Engineer: Which surface of the target, D-fructose-6-phosphate amidotransferase from Pseudomonadota, does this antibody Fv cover?

Target sequence: MAAYVIAEVNVTEPKSYEEYRKLVPATLEKHGGRFLVRGGAVETKEGGWAPARIVVLEFSSMAQARNWYHSPEYQQALAIRLKTADSKVIFVEGA

Starting Fv: VH: EVKLQESGGGLVQPGGSLKLSCATSGFTFSNYFIYWVRQTPEKRLEWVAYIFGYVSLTYYPDTVKGRFTISRDNAKNTLYLQMSRLKSEDTAMYYCARSKRRNGLAYWGQGTTVTVSS VL: DIVLTQSPSSLSASLGDTITITCHASQNVYTAVSWYQQKPGNIPKLLIYKASNLQTGVPSRFSGSGSGTGFTLTISSLQPEDIATYYCQQDHLYTSTFGGGTKLEIK

Co-folded model of the target and the binder:
Amino acid sequence: MAAYVIAEVNVTEPKSYEEYRKLVPATLEKHGGRFLVRGGAVETKEGGWAPARIVVLEFSSMAQARNWYHSPEYQQALAIRLKTADSKVIFVEGA
Amino acid sequence: EVKLQESGGGLVQPGGSLKLSCATSGFTFSNYFIYWVRQTPEKRLEWVAYIFGYVSLTYYPDTVKGRFTISRDNAKNTLYLQMSRLKSEDTAMYYCARSKRRNGLAYWGQGTTVTVSS
Amino acid sequence: DIVLTQSPSSLSASLGDTITITCHASQNVYTAVSWYQQKPGNIPKLLIYKASNLQTGVPSRFSGSGSGTGFTLTISSLQPEDIATYYCQQDHLYTSTFGGGTKLEIK
Repeated sequence: MAAYVIAEVNVTEPKSYEEYRKLVPATLEKHGGRFLVRGGAVETKEGGWAPARIVVLEFSSMAQARNWYHSPEYQQALAIRLKTADSKVIFVEGA
Repeated sequence: EVKLQESGGGLVQPGGSLKLSCATSGFTFSNYFIYWVRQTPEKRLEWVAYIFGYVSLTYYPDTVKGRFTISRDNAKNTLYLQMSRLKSEDTAMYYCARSKRRNGLAYWGQGTTVTVSS
Repeated sequence: DIVLTQSPSSLSASLGDTITITCHASQNVYTAVSWYQQKPGNIPKLLIYKASNLQTGVPSRFSGSGSGTGFTLTISSLQPEDIATYYCQQDHLYTSTFGGGTKLEIK
């Protein structure tokens, strides 16, 4: 089953956050992940949920998503994201 | 409750080595930035290492790079600082400290004293 | 290296006063500055993180401000228990450095 990584991101340091964004594509390519949504326009429909930035990644399995997240190359990028944005991240198993 | 407790300090000659330990409880290592910070006899505070993430990413200032190594043992909930080629200017109280999530060192141990003297 | 220059190095004030301590960073650290209080014989205590956020349990007479390179800690209505040394710290990205400290005495 496919796996999805869904992130809600509020960027607090835009210039420094760009260093994170530059690193992420190579980490995804190495671990078979791809962007489905990368900060596209958001339209609120219900519940007052108005996130500033949404990212959705797809992997072929939960195991591949976990391997990516814990990899040395992604962990290096993650240290930057944690200092430059407030974010909420979940992993979701597909249908 | 988050707790940190340092040990392993003592008197050592210049050029010597010493390994400090920081026993931790109440949190998961991989989720936080964890530091060694020292306070000199002149009361200056200096970071000497920090560690982050599942793969134990490590960072050092130039003053100790190549001489100090931070590490951790997740099974024992223990952080370490291996110090080598010690100099008199390494004399300090050594603290381990943990970030809130990413900024601000909200939790500190009581410290362990390292004295480098002939 | 990012250098933090903290002023003044020492300060004497009266109870009830409002005082300010400044911290200047040699390069842009955005809001990645924290402030600590260290009372004699004690370990450092976090007061302010991310320039202006008050740590849980810290009295509201403490406040922080600034971004980029200039940062200020303000203590209003000075109390006897505020006798301490105060430190700023930056932790922007890969490094962390501390200011030289400000020793506060109360007349």

Analyst: Mostly a helical face running from P72 to K83, with D86 just beyond it and a neighboring patch around E13 and S16. Binder residues carry HC or LC, for heavy or light chain, and unmarked residues are the target's. Numbering is sequential along each chain. All structures and outcomes here are computed, and none has been tested experimentally.

Engineer: We compare each variant with the template, the best design so far. What do HC G53->V, HC L57->I and LC K50->N do?

Analyst: Predicted binding is about the same, so the template stays. HC I57 rests on Q76 as the leucine does, and HC V53 finds no lasting partner. LC N50 gives up the salt bridge to D86, while LC D91 trades its backbone hydrogen bond to K83 for a salt bridge. Gains and losses may cancel.

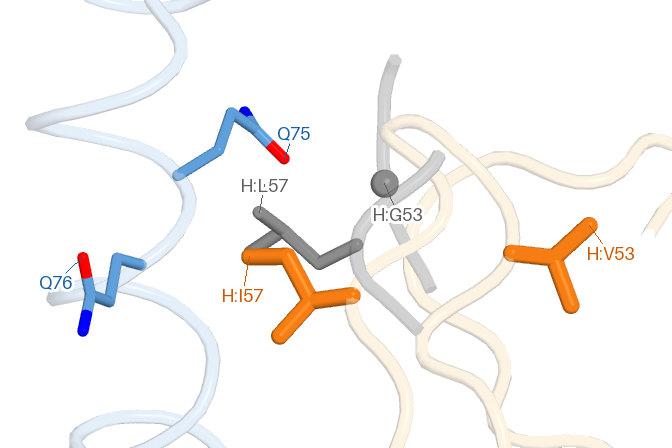
HC L57->I and HC G53->V near Q75 and Q76, with old side chains gray, new ones orange and target residues blue. Here and below, any dashes link polar atoms that lie close in one sampled model; the text follows the consensus of the predictions, so the two can differ.

Engineer: What about HC R101->D in CDR-H3?

Analyst: It makes no real difference in silico and is not kept. Neither side chain holds a contact with the target, which probably explains why reversing the charge is tolerated.

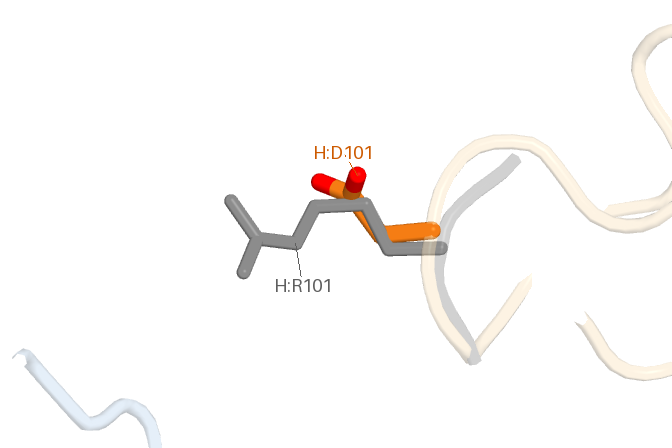
HC R101->D, with no target residue close enough to draw.

Engineer: And LC D91->W in CDR-L3?

Analyst: The variant performs on a par with the template in silico. The backbone hydrogen bond to K83 goes, the tryptophan only grazes that lysine, and HC F33 slips off A79. The large ring buys no packing, and we keep the aspartate.

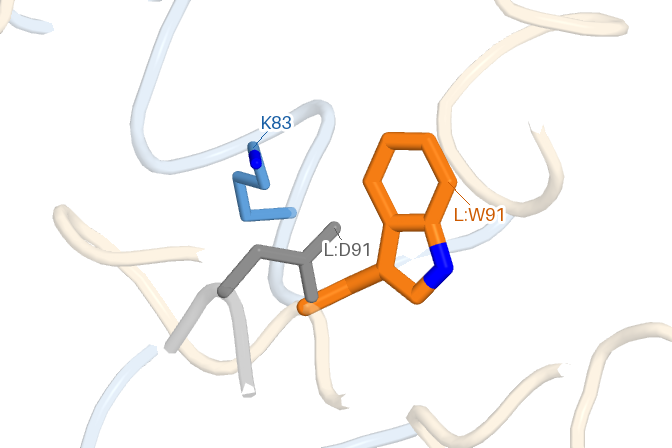
LC D91->W beside K83.

Engineer: How do HC Y50->W, HC Y54->N and HC R102->K fare together?

Analyst: This variant is predicted to bind more tightly and becomes the template. At the CDR-H3 position, HC K102 keeps the arginine's salt bridge to D86 and its hydrogen bond to the L82 backbone, adds one to the A85 backbone, and stops leaning on K83. HC W50 has no stable contact, and HC N54 loses the tyrosine's hold on H70 and Q75. The lysine may fit that backbone better, but no replacement is isolated.

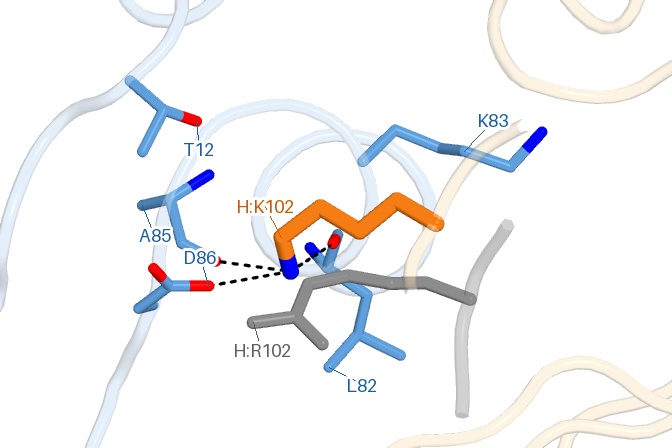
HC R102->K among T12, L82, K83, A85 and D86.

Engineer: What happens with LC L93->R?

Analyst: Predicted binding holds level, and the leucine stays. The arginine preserves the packing on I80 and the backbone hydrogen bond to K83, and adds a salt bridge to E19, which LC Y30 now also hydrogen-bonds. Surface ion pairs often barely repay the cost of shedding water, which may apply here.

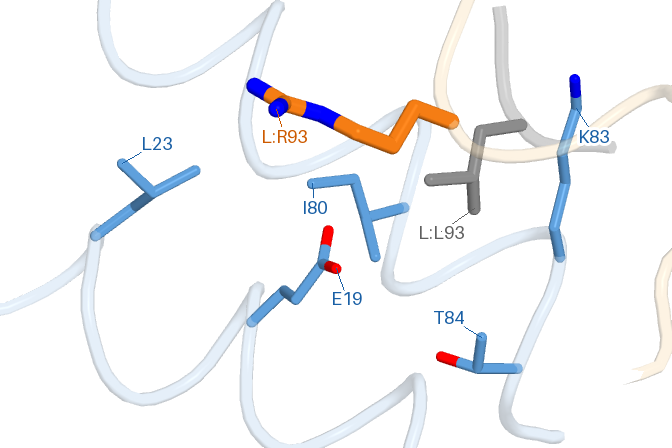
LC L93->R with E19, L23, I80, K83 and T84.

Engineer: Take HC N103->K with LC H92->K.

Analyst: The pair is predicted to improve binding, and both carry forward. Where the asparagine has no firm contact, HC K103 forms a salt bridge with E13, lies along K83 and hydrogen-bonds its backbone, despite the nearby like charge. LC position 92 only brushes the target before and after. HC W50 also settles on K83 and LC Y94 hydrogen-bonds E19, though LC D91 loses its backbone bond. Added positive charge near E13 plausibly helps, but the lysines cannot be credited separately.

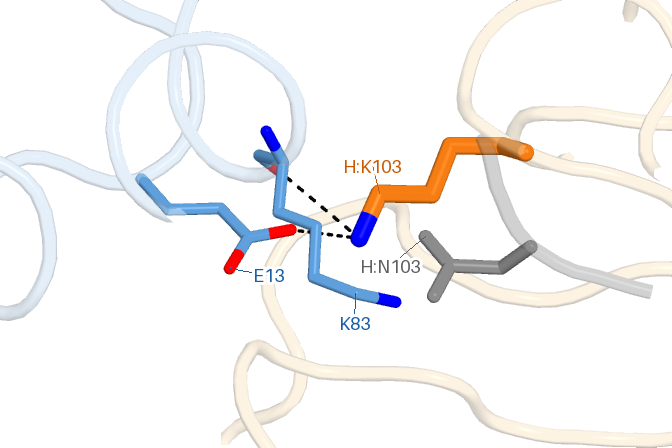
HC N103->K with E13 and K83.

Engineer: What comes of HC F33->Y and LC Y30->S?

Analyst: They underperform in silico and are dropped. In CDR-H1, HC Y33 retains the packing on A79, L82 and K83 and adds a hydrogen bond to the A79 backbone. In CDR-L1, however, the small serine loses the ring's cover of E13 and P14. HC K102 also leaves L82, A85 and D86 for T12, as HC R101 moves onto L82. Either the lost packing or this rearrangement could be the cost.

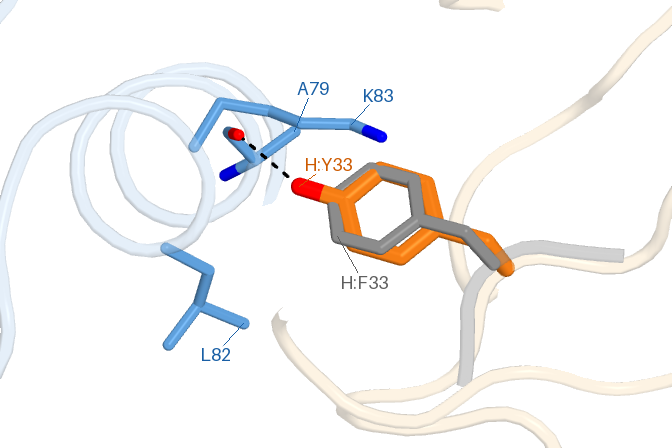
HC F33->Y against A79, L82 and K83.

Engineer: Suppose we combine HC Y35->Q, HC G53->D and LC K50->L.

Analyst: The variant is predicted to bind far more weakly, with no reliable docked arrangement, so I can only reason from the template, which stays. There HC Y35 hydrogen-bonds K83, LC K50 pairs with D86, and HC G53 skims Q75. Glutamine may fall short, leucine cannot pair with a charge, and aspartate may crowd the loop. Since the earlier variant with LC N50 tolerates losing the D86 bridge, that loss alone seems insufficient.

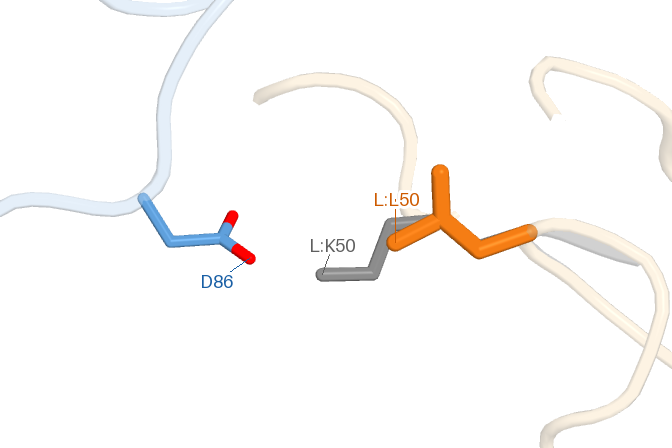
LC K50->L near D86, with the variant laid onto the earlier design's pose.

Engineer: How about HC F52->L with LC L93->D?

Analyst: These are predicted to impair binding severely, and neither is kept. The model cannot place the variant with confidence. In the template, HC F52 covers the hydrophobic patch of L78, A79 and L82, while LC L93 lies on S16 and I80. Leucine would cover less of that patch, and aspartate would put a negative charge against I80, near E13 and E19. Either could be responsible.

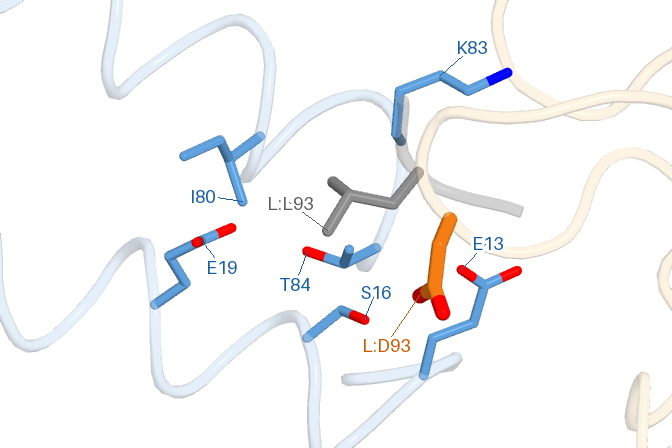
LC L93->D amid E13, S16, E19, I80, K83 and T84.

Engineer: What is the prediction for HC W50->D, HC V55->F and LC Y30->I?

Analyst: They underperform badly in silico, leaving no trustworthy pose and the template unchanged. Beforehand, HC W50 lies against K83, HC V55 against P72, and LC Y30 against E13 and P14. The variant removes flat aromatic surfaces and adds bulk beside the proline. Aspartate could in principle attract K83, but any such benefit does not rescue the combination.

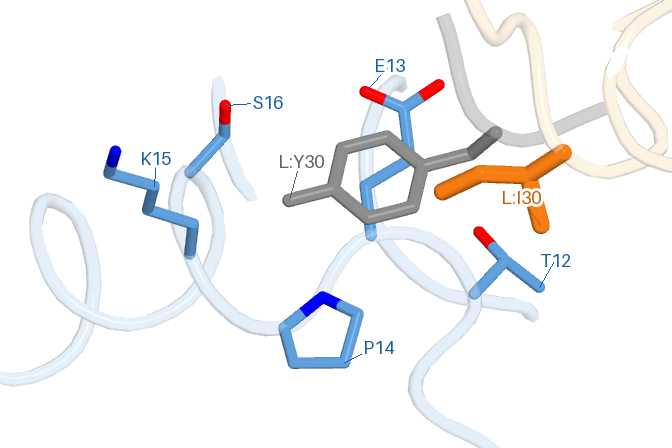
LC Y30->I beside T12, E13, P14, K15 and S16.

Engineer: And HC F33->M, LC Y30->A and LC L93->S?

Analyst: Much weaker binding is predicted, with no dependable pose, so all are discarded. Flexible methionine replaces the ring on A79, L82 and K83, while alanine and serine shorten the side chains covering P14 and I80. I infer that too much packing is lost across both chains.

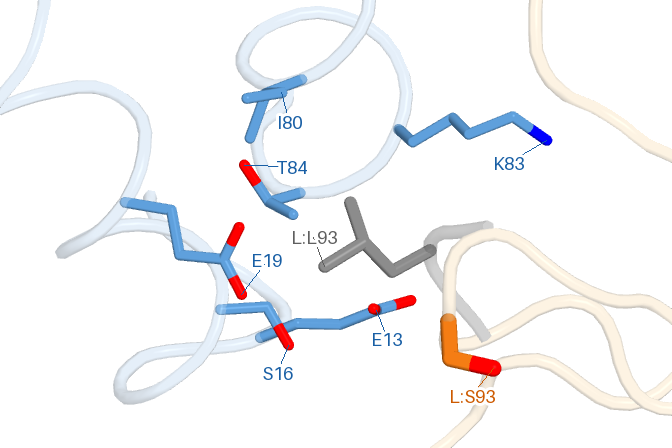
LC L93->S near E13, S16, E19, I80, K83 and T84, with the variant laid onto the earlier design's pose.

Engineer: Where do HC W50->Y, HC N54->Y and LC A32->S leave us?

Analyst: About level in silico, with the same template. HC Y50 contacts K83 as the tryptophan does, HC Y54 loses the asparagine's current contact with Q75, and LC S32 gains a hydrogen bond to E13. HC K102 lets go of A85 and D86. Both starting tyrosines return at no net cost, hinting that their earlier replacement matters little, though the serine could mask a loss.

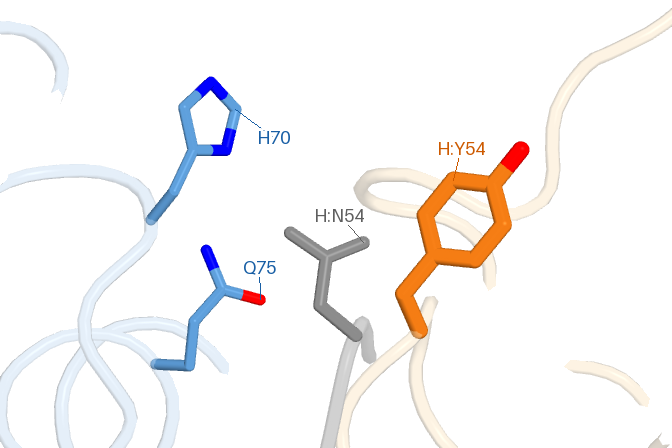
HC N54->Y near H70 and Q75.

Engineer: What does HC K102->H do by itself?

Analyst: It outperforms the template in silico and takes its place. Histidine keeps the packing on L82 but loses both the hydrogen bond to the A85 backbone and the salt bridge to D86. The contacts don't explain the gain. Perhaps a compact, mostly neutral ring is easier to hold against leucine than a flexible, charged chain.

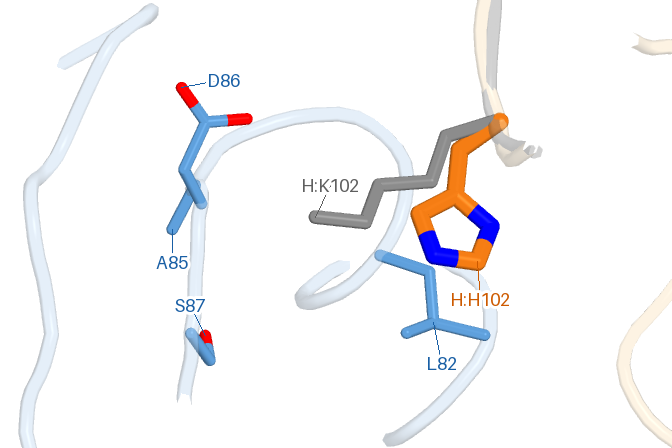
HC K102->H with L82, A85, D86 and S87.

Engineer: Consider HC F33->L, LC Y30->F and LC Y94->K.

Analyst: This set is predicted to impair binding sharply and is rejected. Its pose is too uncertain to read contacts from. It removes the HC F33 ring from the helix, the LC Y30 hydroxyl, and the LC Y94 ring, which touches I80 while its hydroxyl bonds to E19. Lysine might pair with E19 but would be a poor stand-in for that ring. The blame cannot be divided.

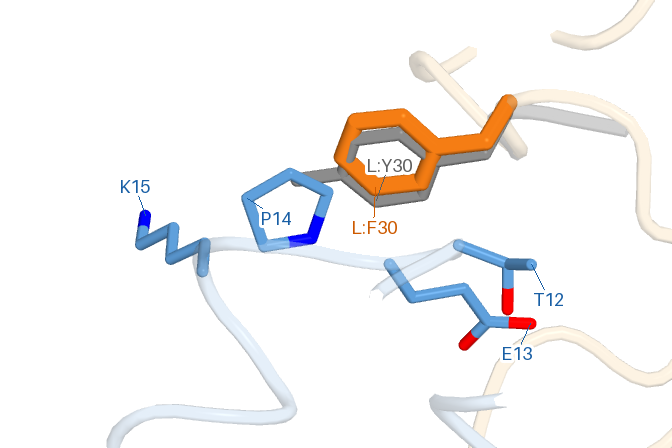
LC Y30->F by T12, E13, P14 and K15, with the variant laid onto the earlier design's pose.

Engineer: What about HC W50->Y and HC N54->Y with HC K103->F?

Analyst: That variant is predicted to bind more weakly, so the template stands. HC F103 still touches K83 but can neither pair with E13 nor supply the lysine's hydrogen bond to the K83 backbone. LC L93 loses E13 and S16, and HC Y50 only grazes K83. New bonds, including HC Y54 to Q75 and LC D91 to K83, do not compensate. Because the same tyrosines appear in a neutral variant, losing HC K103 is the likeliest cause.

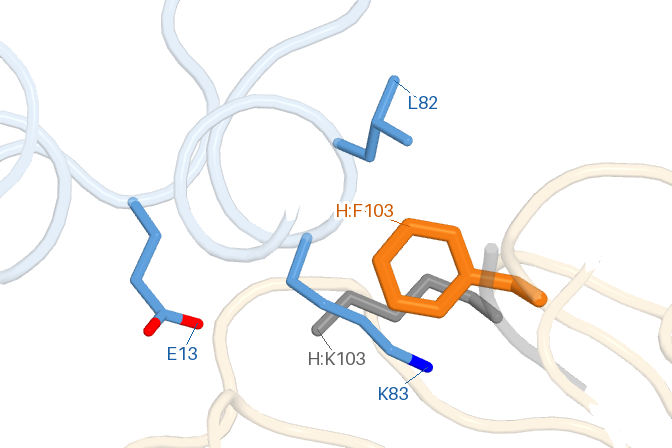
HC K103->F with E13, L82 and K83.

Engineer: How do HC F52->W, HC L57->M and HC R101->D perform?

Analyst: Tighter binding is predicted, and all are kept. HC W52 still covers L78, A79 and L82, and adds a hydrogen bond to the Q75 backbone, which its ring NH can donate and phenylalanine cannot. HC M57 extends the leucine's Q76 contact to A79, and LC Y94 gains packing on E19. HC D101 remains out of contact and is neutral alone on the starting design, so the CDR-H2 pair probably accounts for the gain.

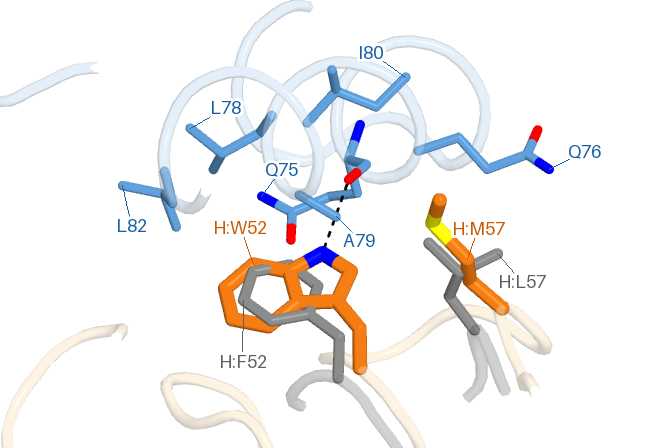
HC F52->W and HC L57->M along Q75, Q76, L78, A79, I80 and L82.

Engineer: Which design is best overall?

Analyst: This last variant, which far outperforms the start in silico and has a confidently predicted interface. It carries HC Y50->W, HC F52->W, HC Y54->N, HC L57->M, HC R101->D, HC R102->H, HC N103->K and LC H92->K.

Final Fv: VH: EVKLQESGGGLVQPGGSLKLSCATSGFTFSNYFIYWVRQTPEKRLEWVAWIWGNVSMTYYPDTVKGRFTISRDNAKNTLYLQMSRLKSEDTAMYYCARSKDHKGLAYWGQGTTVTVSS VL: DIVLTQSPSSLSASLGDTITITCHASQNVYTAVSWYQQKPGNIPKLLIYKASNLQTGVPSRFSGSGSGTGFTLTISSLQPEDIATYYCQQDKLYTSTFGGGTKLEIK

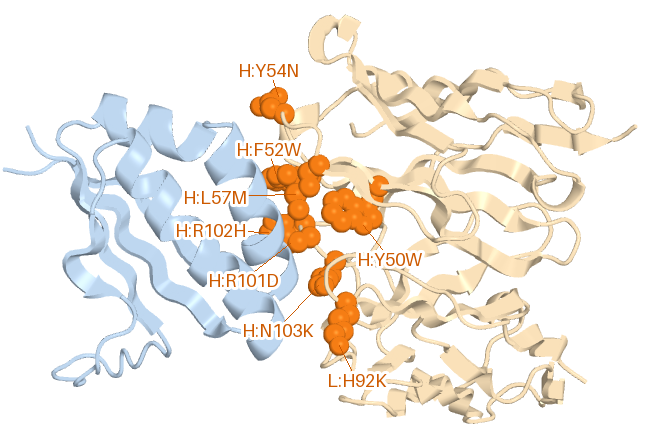
The whole final complex, with the target pale blue, the binder pale orange and side chains that differ from the start as orange spheres.

Engineer: So what does this target want from a binder?

Analyst: The predictions favor aromatic cover on L78, A79, L82 and K83, from HC F33 and HC W52, with hydrophobic HC V55 and HC M57 on P72 and Q76. K83 is the hub, also met by the HC Y35 hydroxyl and a ring at HC position 50. Against L82, histidine at HC position 102 is preferred to lysine.

On the acidic side, they favor HC K103 paired with E13, LC Y30 over E13 and P14, LC Y94 bonded to E19, and a side chain able to pack on I80 at LC position 93, leucine or arginine. LC K50 pairs with D86, though that bridge appears dispensable.

They disfavor shrinking the aromatic side chains at HC positions 33 and 52 or LC position 30, putting a short polar residue against I80, and removing the charge at HC position 103, though each warning rests on combined replacements. An extra salt bridge or hydrogen bond does not by itself ensure better predicted binding.